Target, a bacterial homolog of stage 0 sporulation protein A: MEKVKVMVVDDHQMVRLGLIYMLRDRAGFEAVGEARTAPEAVELAKVTHPDVALVDIRLPGSSGVEACEQIRRVSPQTKVIMLTSYPDPEALLSSIRAGASGYFLKDVEAEELVAAILKVSRGESVLDSKVTGHVLERLQLQAEAETLRVDGLTVQEERILALIAQGKTNKQIAEELFLSPRTVKNYVSSILEKINARNRVEAAAYVLRRLPPKSL

Starting binder, a 94-residue minibinder: SSDLEDDAEFIIRRLRRYFKIILKILGLEETPELRAVFDIVEARVRAKAEEIADDDDDDDDDEDYEELEGFADEVFLQIILSYLFAYFRNRNDQ

This is the structural model for those sequences.
């Protein structure tokens, strides 16, 4: 029988009961246990080796991110879906770094969460669409804060700027980087604006100013 | 048509900045593999811009830009985050 074994980790009893009920109401799932803390979740995972763990990002005495990492250490086949009451893009990225396979708001519809559990059990990664808007908003705010820096160049812009400093034309840059000349033109325009250079000569001078002080 | 091509490049530059920020938060350096993943996003955005440009009705630049931007943002997060999910899942417990 190919039932998906699911473990639930949350410090709120009503959340755990709701999730367990959701699983029991459907063929193909087995709720193998519940835990309220990261240590309890780790011990349960060692014994039951669930296919999927639903883990609250906020747990007493530790974060769900830490629980995710520890669960995966003791039960490497267990896929973890993080659940949260409030979207937090930094928590999402920390969850990804800890090896999570999904990230959802707790207000997700039961059918959507069930579909996510199935996808994750088969090796897919899933993300609540409501979280994506918050991620973009935070990235925009952080990019705006980085614009207050002197230049804020991307990796590709740095490469193109270095080639400008070597005296290469847009066509030569495009050939070297496997880009179109039009794409290079757009990069050059963006670079000039970001470093407050009026032309390519000033951009080359900007590069020389960034070199170590003893460089000439 | 060429207006949407310029819009695509502008959007791609913005998404490149987001990509750099994500890598910084995660403590990753951009490897050739990560560059290749972002190149897929670029290709998808450019292809979508060509698709929208094939609509030869009156220019409604704001609606076309918003359609392209929404598509690009969704594709960026889908591709980049899906890759990162798999990357860290496979790296842990080596």
């Amino acid at each position: 029988m190919e039932k998906v074994k699911v473990m639930v980790v949350d410090d709120h009893q009503m959340v755990r009961l709701g999730l367990i009920y959701m699983l029991r109401d459907r063929a193909g799932f087995e709720a193998v246990g519940e835990a309220r803390t990261a240590p309890e979740a780790v011990e349960l995972a060692k014994v039951t080796h669930p296919d999927v763990a639903l883990v609250d990002i906020r747990l007493p005495g530790s974060s769900g991110v830490e629980a995710c990492e520890q669960i995966r250490r003791v039960s490497p086949q267990t896929k973890v879906i993080m659940l949260t009451s409030y979207p937090d893009p930094e928590a999402l990225l920390s969850s990804i770094r800890a090896g999570a396979s999904g990230y959802f708001l707790k207000d997700v519809e039961a059918e959507e969460l069930v579909a996510a559990i199935l996808k994750v059990s088969r090796g897919e990664s899933v993300l609540d669409s409501k979280v994506t808007g918050h991620v973009l908003e935070r990235l925009q705010l952080q990019a705006e804060a980085e614009t207050l820096r002197v230049d804020g160049l991307t990796v590709q812009e740095e490469r193109i700027l270095a080639l400008i400093a070597q005296g290469k034309t847009n066509k030569q840059i495009a050939e070297e980087l496997f880009l179109s000349p039009r794409t290079v033109k757009n990069y050059v325009s963006s670079i000039l604006e970001k470093i407050n250079a009026r032309n390519r000569v000033e951009a080359a001078a900007y590069v020389l100013r960034r070199l170590p002080p003893k460089s000439l | 048509s060429s207006d949407l091509e310029d819009d695509a490049e502008f959007i791609i530059r913005r998404l490149r900045r987001y990509f750099k920020i994500i890598l910084k938060i995660l403590g990753l350096e951009e490897t050739p593999e990560l560059r290749a993943v972002f190149d897929i996003v670029e290709a998808r955005v450019r292809a979508k811009a060509e698709e929208i440009a094939d609509d030869d009705d009156d220019d409604d630049d704001d609606e076309d830009y918003e359609e392209l931007e929404g598509f690009a943002d969704e594709v960026f997060l889908q591709i980049i985050l899906s890759y990162l999910f798999a990357y860290f899942r496979n790296r842990n417990d080596q």

The site was largely helical. The binder's helix 1 lay against target L93 and the stretch from L136 to E146, while its helix 3 ran from target T132 and L136 across I96 to a loop region around S101 and S125. None of these binders was made or tested; all structures and binding effects are computed predictions.

## Design 1: I22L+N92R

In the starting binder, I22 in helix 1 touched target L93 and L139, and loop residue N92 hydrogen-bonded to the backbone of target R97 and A98. The variant's affinity was estimated to be higher, and it became the running best.

L22 kept only L139, and R92 had no lasting contact. The binder shifted, however, bringing its L26, F76 and L81 against target R97, L136 and T132, respectively. This reseating may explain the gain, though neither swap could be credited alone.

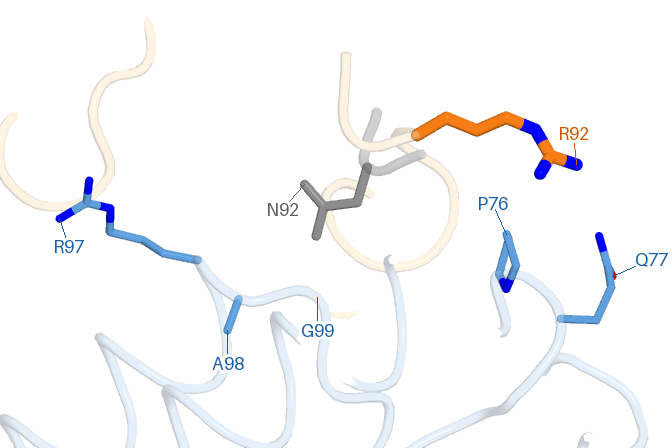
N92R near target R97, A98 and G99, with the old side chain gray, the new one orange and target residues blue. These views use one predicted model apiece and draw its polar contacts as dashes; some don't hold up in repeat predictions, and the text doesn't count them.

## Design 2: Y18M+L26E

Both positions were in helix 1: Y18 lay against target L136, L139, Q140 and A143, and L26 against target L93 and R97. The swaps were predicted to render the binder less potent than the running best.

M18 no longer reached A143. E26 formed a salt bridge with R97, but the one between binder K24 and target E146 disappeared. Losing the broad ring, or placing a charge beside nonpolar L93, may have outweighed the new pairing.

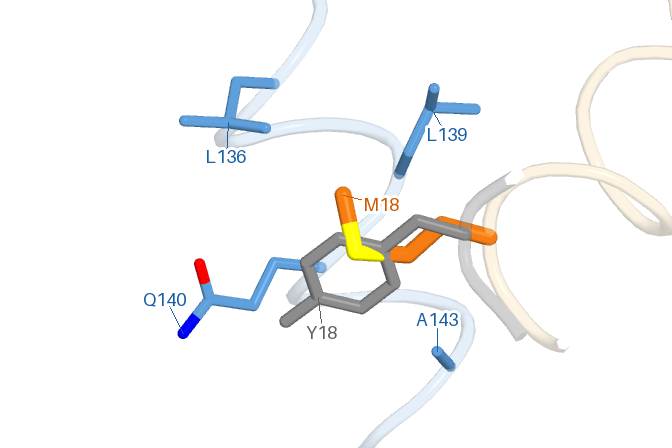
Y18M with target L136, L139, Q140 and A143.

## Design 3: L26F+Y65F

Binder L26 touched target L93 and R97, whereas Y65 in helix 3 had no stable contact. The variant was expected to keep about the affinity of the running best, which stayed in place.

F26 also reached target I96, and F65 remained unengaged. Position 26 apparently had room for a larger nonpolar group, without evident benefit.

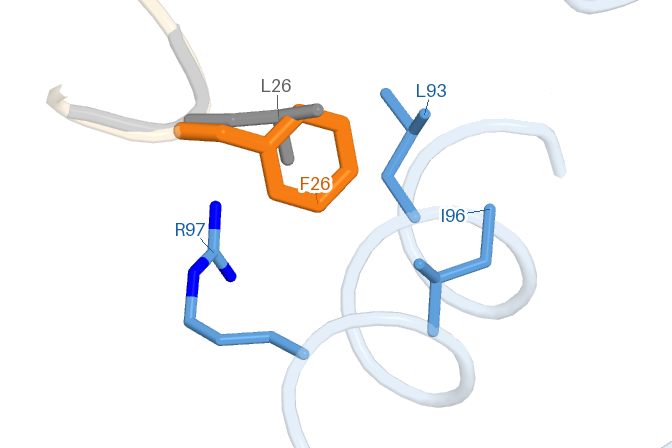
L26F with target L93, I96 and R97.

## Design 4: E69L+F76L

In helix 3, E69 had no regular partner, while F76 rested on target L136 and L139. The pair was predicted to be strongly unfavorable for binding.

Neither new leucine held a target contact, and binder L81 left target T132. Binder R17 gained a hydrogen bond to the backbone of target A143, which did not compensate. Leucine was probably too short to replace the ring at 76.

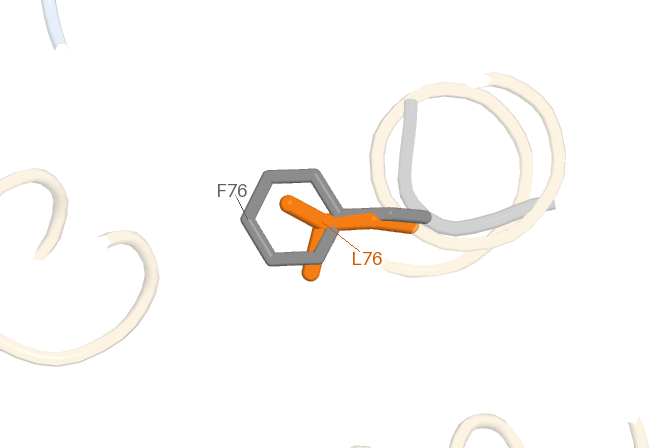
F76L, with no target residue near enough to draw.

## Design 5: F88H+R91E

F88, late in helix 3, lay against target I96 and R97; loop residue R91 had no steady partner. The prediction classed these swaps as affinity-reducing.

H88 kept both neighbors and E91 stayed free, but binder Y18 lost target A143 and binder R89 lost its backbone hydrogen bond with target R72. A more polar ring may have suited I96 less well, although the charge reversal could also have contributed.

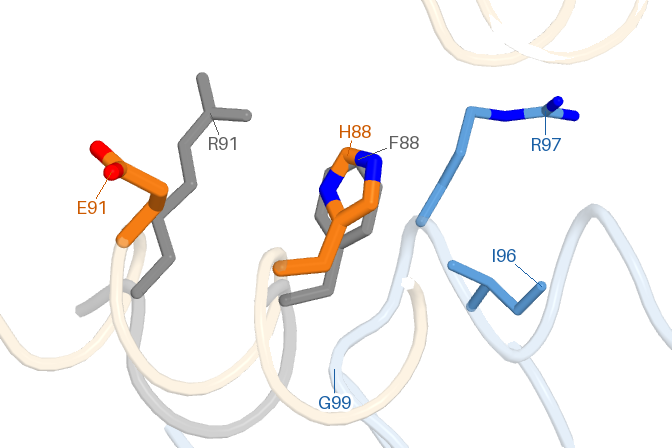
F88H+R91E with target I96, R97 and G99.

## Design 6: D56G+D93N

Neither of these binder loop aspartates had a persistent target contact. The variant's affinity was estimated to be close to that of the running best, and it was not adopted.

The replacements were equally detached. Binder R17 gained hydrogen bonds to target T147 and the A143 backbone, while binder Y18 lost A143. The two negative charges seemed dispensable.

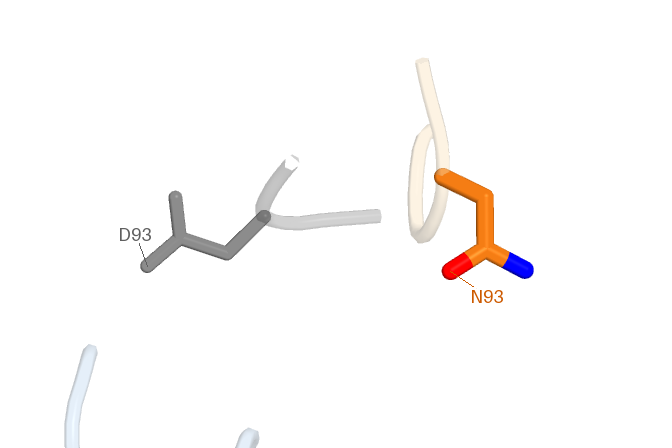
D93N, with no target residue within drawing range.

## Design 7: E69K+R91I

Binder E69 in helix 3 and R91 in the final loop both lacked stable contacts. The swaps were predicted to leave the binder about as potent as the running best, which was retained.

Neither new side chain engaged the target. Binder F10 and Y65 picked up contacts around target R198, outside the main site, to no apparent advantage. Tolerance of lysine at 69 suggested that F76L was the costlier swap in design 4.

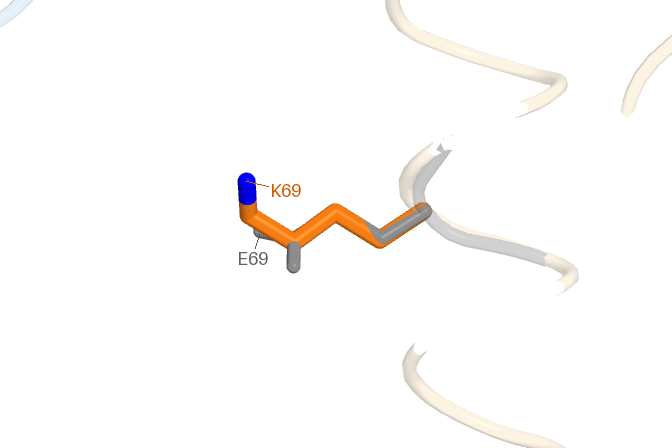
E69K, with no target residue close enough to show.

## Design 8: I21T+D73I

I21 in helix 1 sat among target L139, Q142, A143 and E146, and D73 in helix 3 touched target L136. The variant was expected to lose much affinity.

T21 retained only Q142. I73 still met L136, but binder F76 no longer did. Small, polar threonine probably covered too little of the target helix, though isoleucine at 73 might also have disturbed F76.

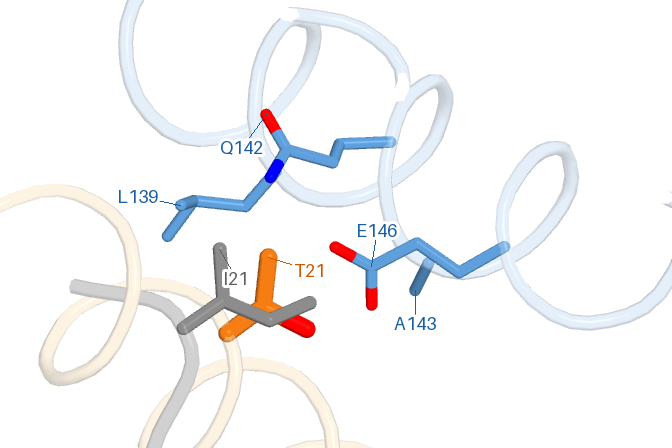
I21T with target L139, Q142, A143 and E146.

## Design 9: E69K+S82F

In helix 3, E69 was unengaged and S82 only grazed target S125. The combination was predicted to be neutral for binding and was not carried forward.

K69 stayed free and F82 settled against S125. Among other adjustments, binder L22 regained target L93 and binder L81 lost target T132. A ring against a small polar residue may have offered little additional nonpolar burial.

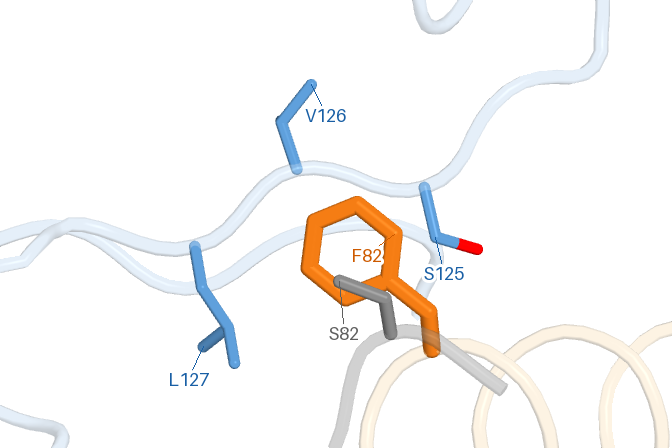
S82F with target S125, V126 and L127.

## Design 10: L26N+F88M

Binder L26 and F88 both touched target R97, with L26 also meeting target L93 and F88 meeting target I96. These swaps were predicted to be affinity-reducing.

N26 lost L93, M88 lost R97, and binder R89 lost its backbone hydrogen bond with target R72. Thinner coverage of this target helix was the likely cause. As in design 2, a polar residue at 26 accompanied a predicted loss.

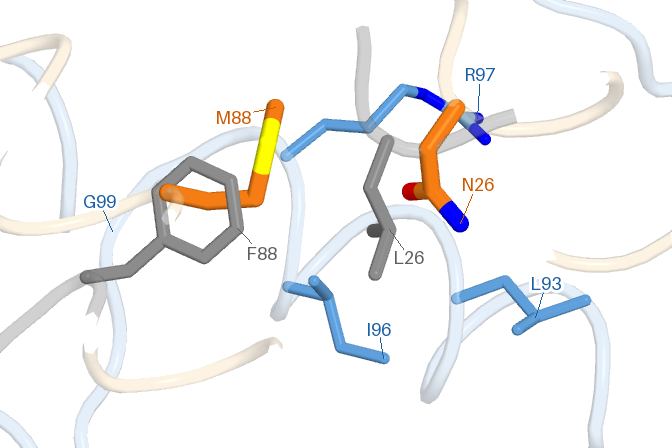
L26N+F88M with target L93, I96 and R97.

## Design 11: I25Y+L84Y

I25 in helix 1 rested on target L93, and L84 in helix 3 brushed target I96. The variant's affinity was estimated to be far below that of the running best.

Y25 kept L93 and hydrogen-bonded to target R138, while Y84 remained marginal. The binder moved, and its F76 and L81 lost target L136 and T132, respectively. The added bulk may have pushed helix 3 out of its seat.

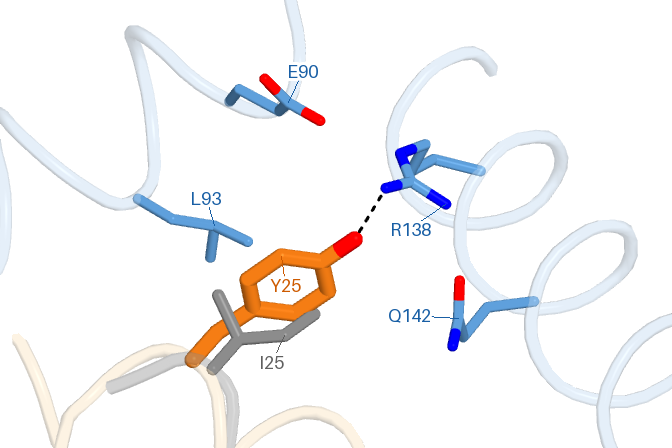
I25Y with target E90, L93, R138 and Q142.

## Design 12: L22Q+F85L

Binder L22 touched target L139, while F85 in helix 3 nestled among target I96, A100, S101, G102, S125 and L127. The swaps were predicted to render the binder much less potent.

Q22 merely skimmed target L93, V135 and L139, and L85 no longer reached A100 through G102. Binder K24 lost its salt bridge, and binder I25 left L93. An amide in a nonpolar patch and an underfilled pocket were both plausible causes.

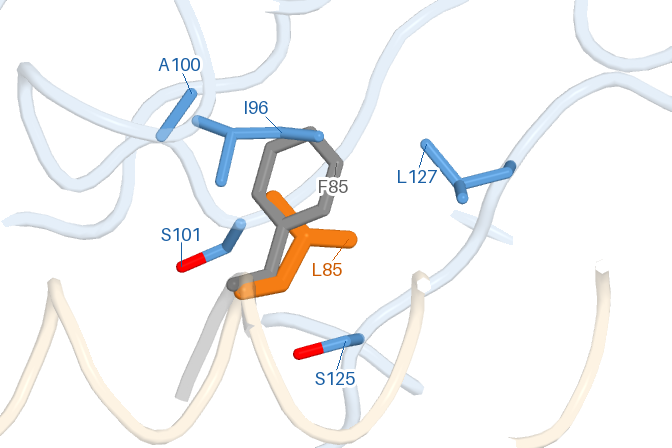
F85L with target I96, A100, S101, S125 and L127.

## Design 13: L81P+F88L

In helix 3, L81 lay against target L127 and T132, and F88 against target I96 and R97. The variant was expected to suffer a large drop in affinity.

The binder could not be placed reliably, so its new contacts were unknown. Proline lacks the backbone NH needed within a helix and may have distorted helix 3; losing the ring at 88 could have added to the cost.

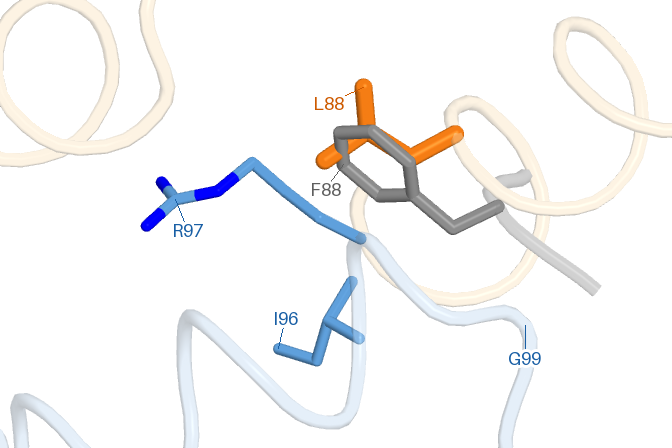
F88L with target I96, R97 and G99.

## Design 14: Y18H+D93E

Binder Y18 spanned target L136, L139, Q140 and A143, while binder D93 was a free loop residue. The pair was predicted to be unfavorable for binding.

H18 hydrogen-bonded to Q140 but lost A143, and E93 stayed free. New contacts between the binder's N-terminal region and target S180 and T183 did not compensate. Together with design 2, this suggested that position 18 preferred tyrosine's larger surface.

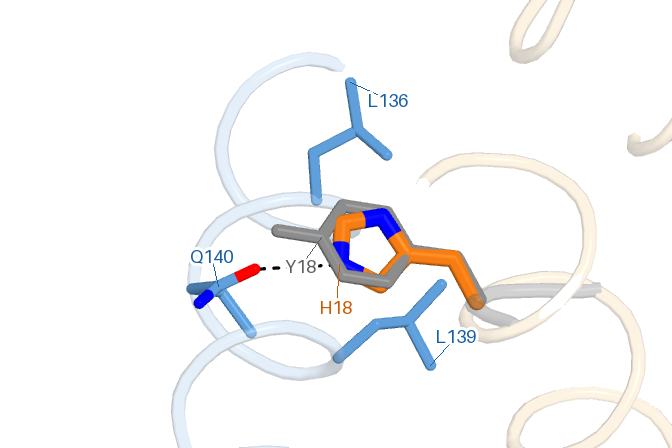
Y18H with target L136, L139 and Q140.

## Design 15: K24R+F85M

K24 in helix 1 formed a salt bridge with target E146, and F85 occupied the pocket between target I96, A100 through G102, S125 and L127. The prediction classed the swaps as affinity-enhancing, and this design became the running best.

R24 kept the salt bridge and M85 kept the pocket contacts. Flexible methionine may have fitted where shorter, branched leucine fell short, and arginine may have paired better with E146, but neither swap was tried alone. Binder R17 also gained hydrogen bonds to target A143 and T147, although these had appeared without predicted benefit in design 6.

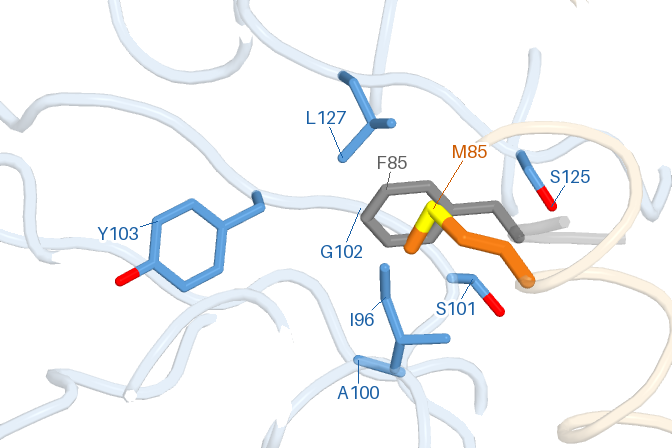
F85M with target I96, A100, S101, G102, S125 and L127.

## Design 16: D55N+L81H

Binder loop residue D55 had no lasting contact, while L81 now touched target L127, T132 and V135. The variant's affinity was estimated to be much lower than that of the new running best.

N55 remained free. H81 exchanged T132 and V135 for target I96, and binder I21 and M85 lost target L139 and L127, respectively. A polar ring probably fitted poorly into this mostly nonpolar patch.

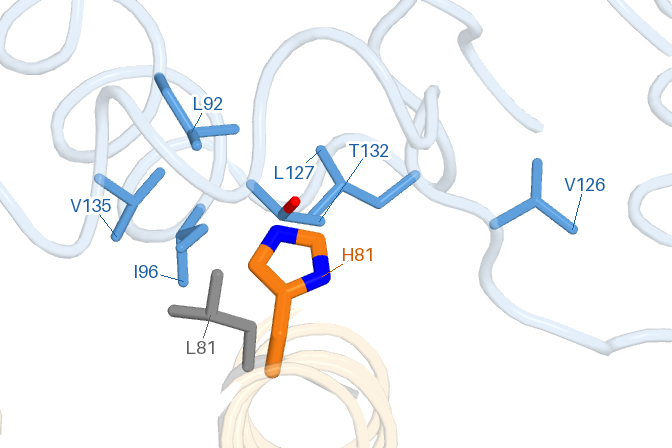
L81H with target I96, L127, T132 and V135.

## Design 17: R17N+L77F

R17 in helix 1 hydrogen-bonded to target T147 and the A143 backbone, and L77 in helix 3 touched target T132, V135 and L136. The swaps were predicted to render the binder less potent.

N17 only grazed A143. F77 kept its neighbors, but the binder shifted and its L81 left T132. Either the lost hydrogen bonds or crowding by the ring could have been responsible.

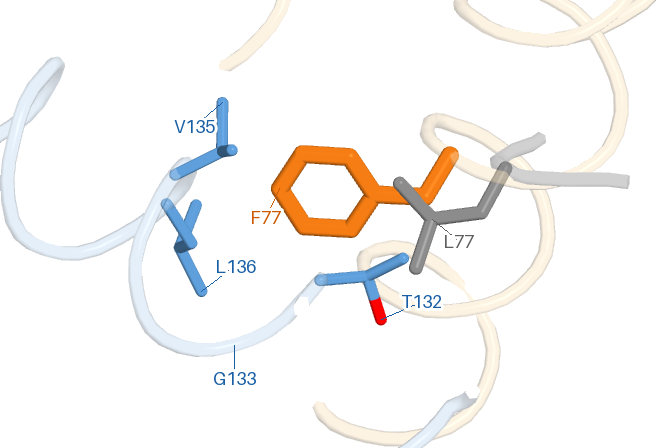
L77F with target T132, G133, V135 and L136.

## Design 18: L81H+R91V

Binder L81 lay against target L127, T132 and V135, and loop residue R91 had no regular partner. The variant was expected to lose a great deal of affinity.

V91 stayed free, H81 again moved from T132 and V135 toward target I96, and binder M85 again lost L127. A new salt bridge between binder D93 and target R72 did not offset this. Two large predicted losses with different partner swaps pointed to L81H as the likely cause.

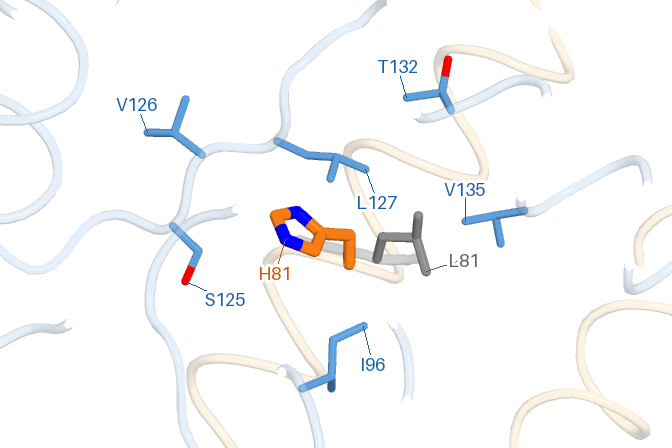
L81H with target I96, V126, L127, T132 and V135.

## What the target wants

Design 15 was the best overall. It carried I22L+K24R+F85M+N92R and was predicted to bind far better than the starting binder, with a confidently modelled interface.

Final binder: SSDLEDDAEFIIRRLRRYFKILLRILGLEETPELRAVFDIVEARVRAKAEEIADDDDDDDDDEDYEELEGFADEVFLQIILSYLMAYFRNRRDQ

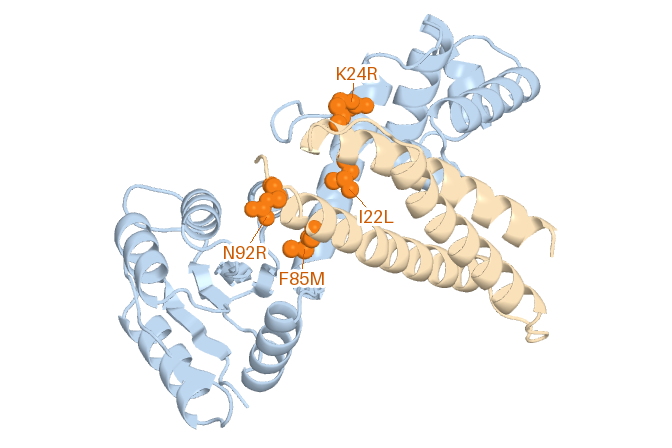
The final complex, with the target pale blue, the binder pale orange and side chains that differ from the start as orange spheres.

The predictions favored a continuous, mostly nonpolar face across two binder helices, though paired swaps left individual preferences tentative. On helix 1, they favored Y18, I21 and L22 around target L139, and I25 with leucine or phenylalanine at 26 against target L93. On helix 3, they favored F76 over target L136 and L139, leucines at 77 and 81 around target T132 and V135, methionine in the pocket at 85, and F88 against target I96 and R97.

Polar contacts framed this face: binder R24 paired with target E146, binder R17 reached target A143 and T147, and binder R89 hydrogen-bonded to target R72, G123 and S125. Binder positions 56, 65, 69, 91 and 93 tolerated at least some changes.

The predictions argued against shrinking the core side chains or making them polar, against proline or histidine at 81, and against added bulk that displaced helix 3. A new hydrogen bond or salt bridge did not make up for lost nonpolar contact.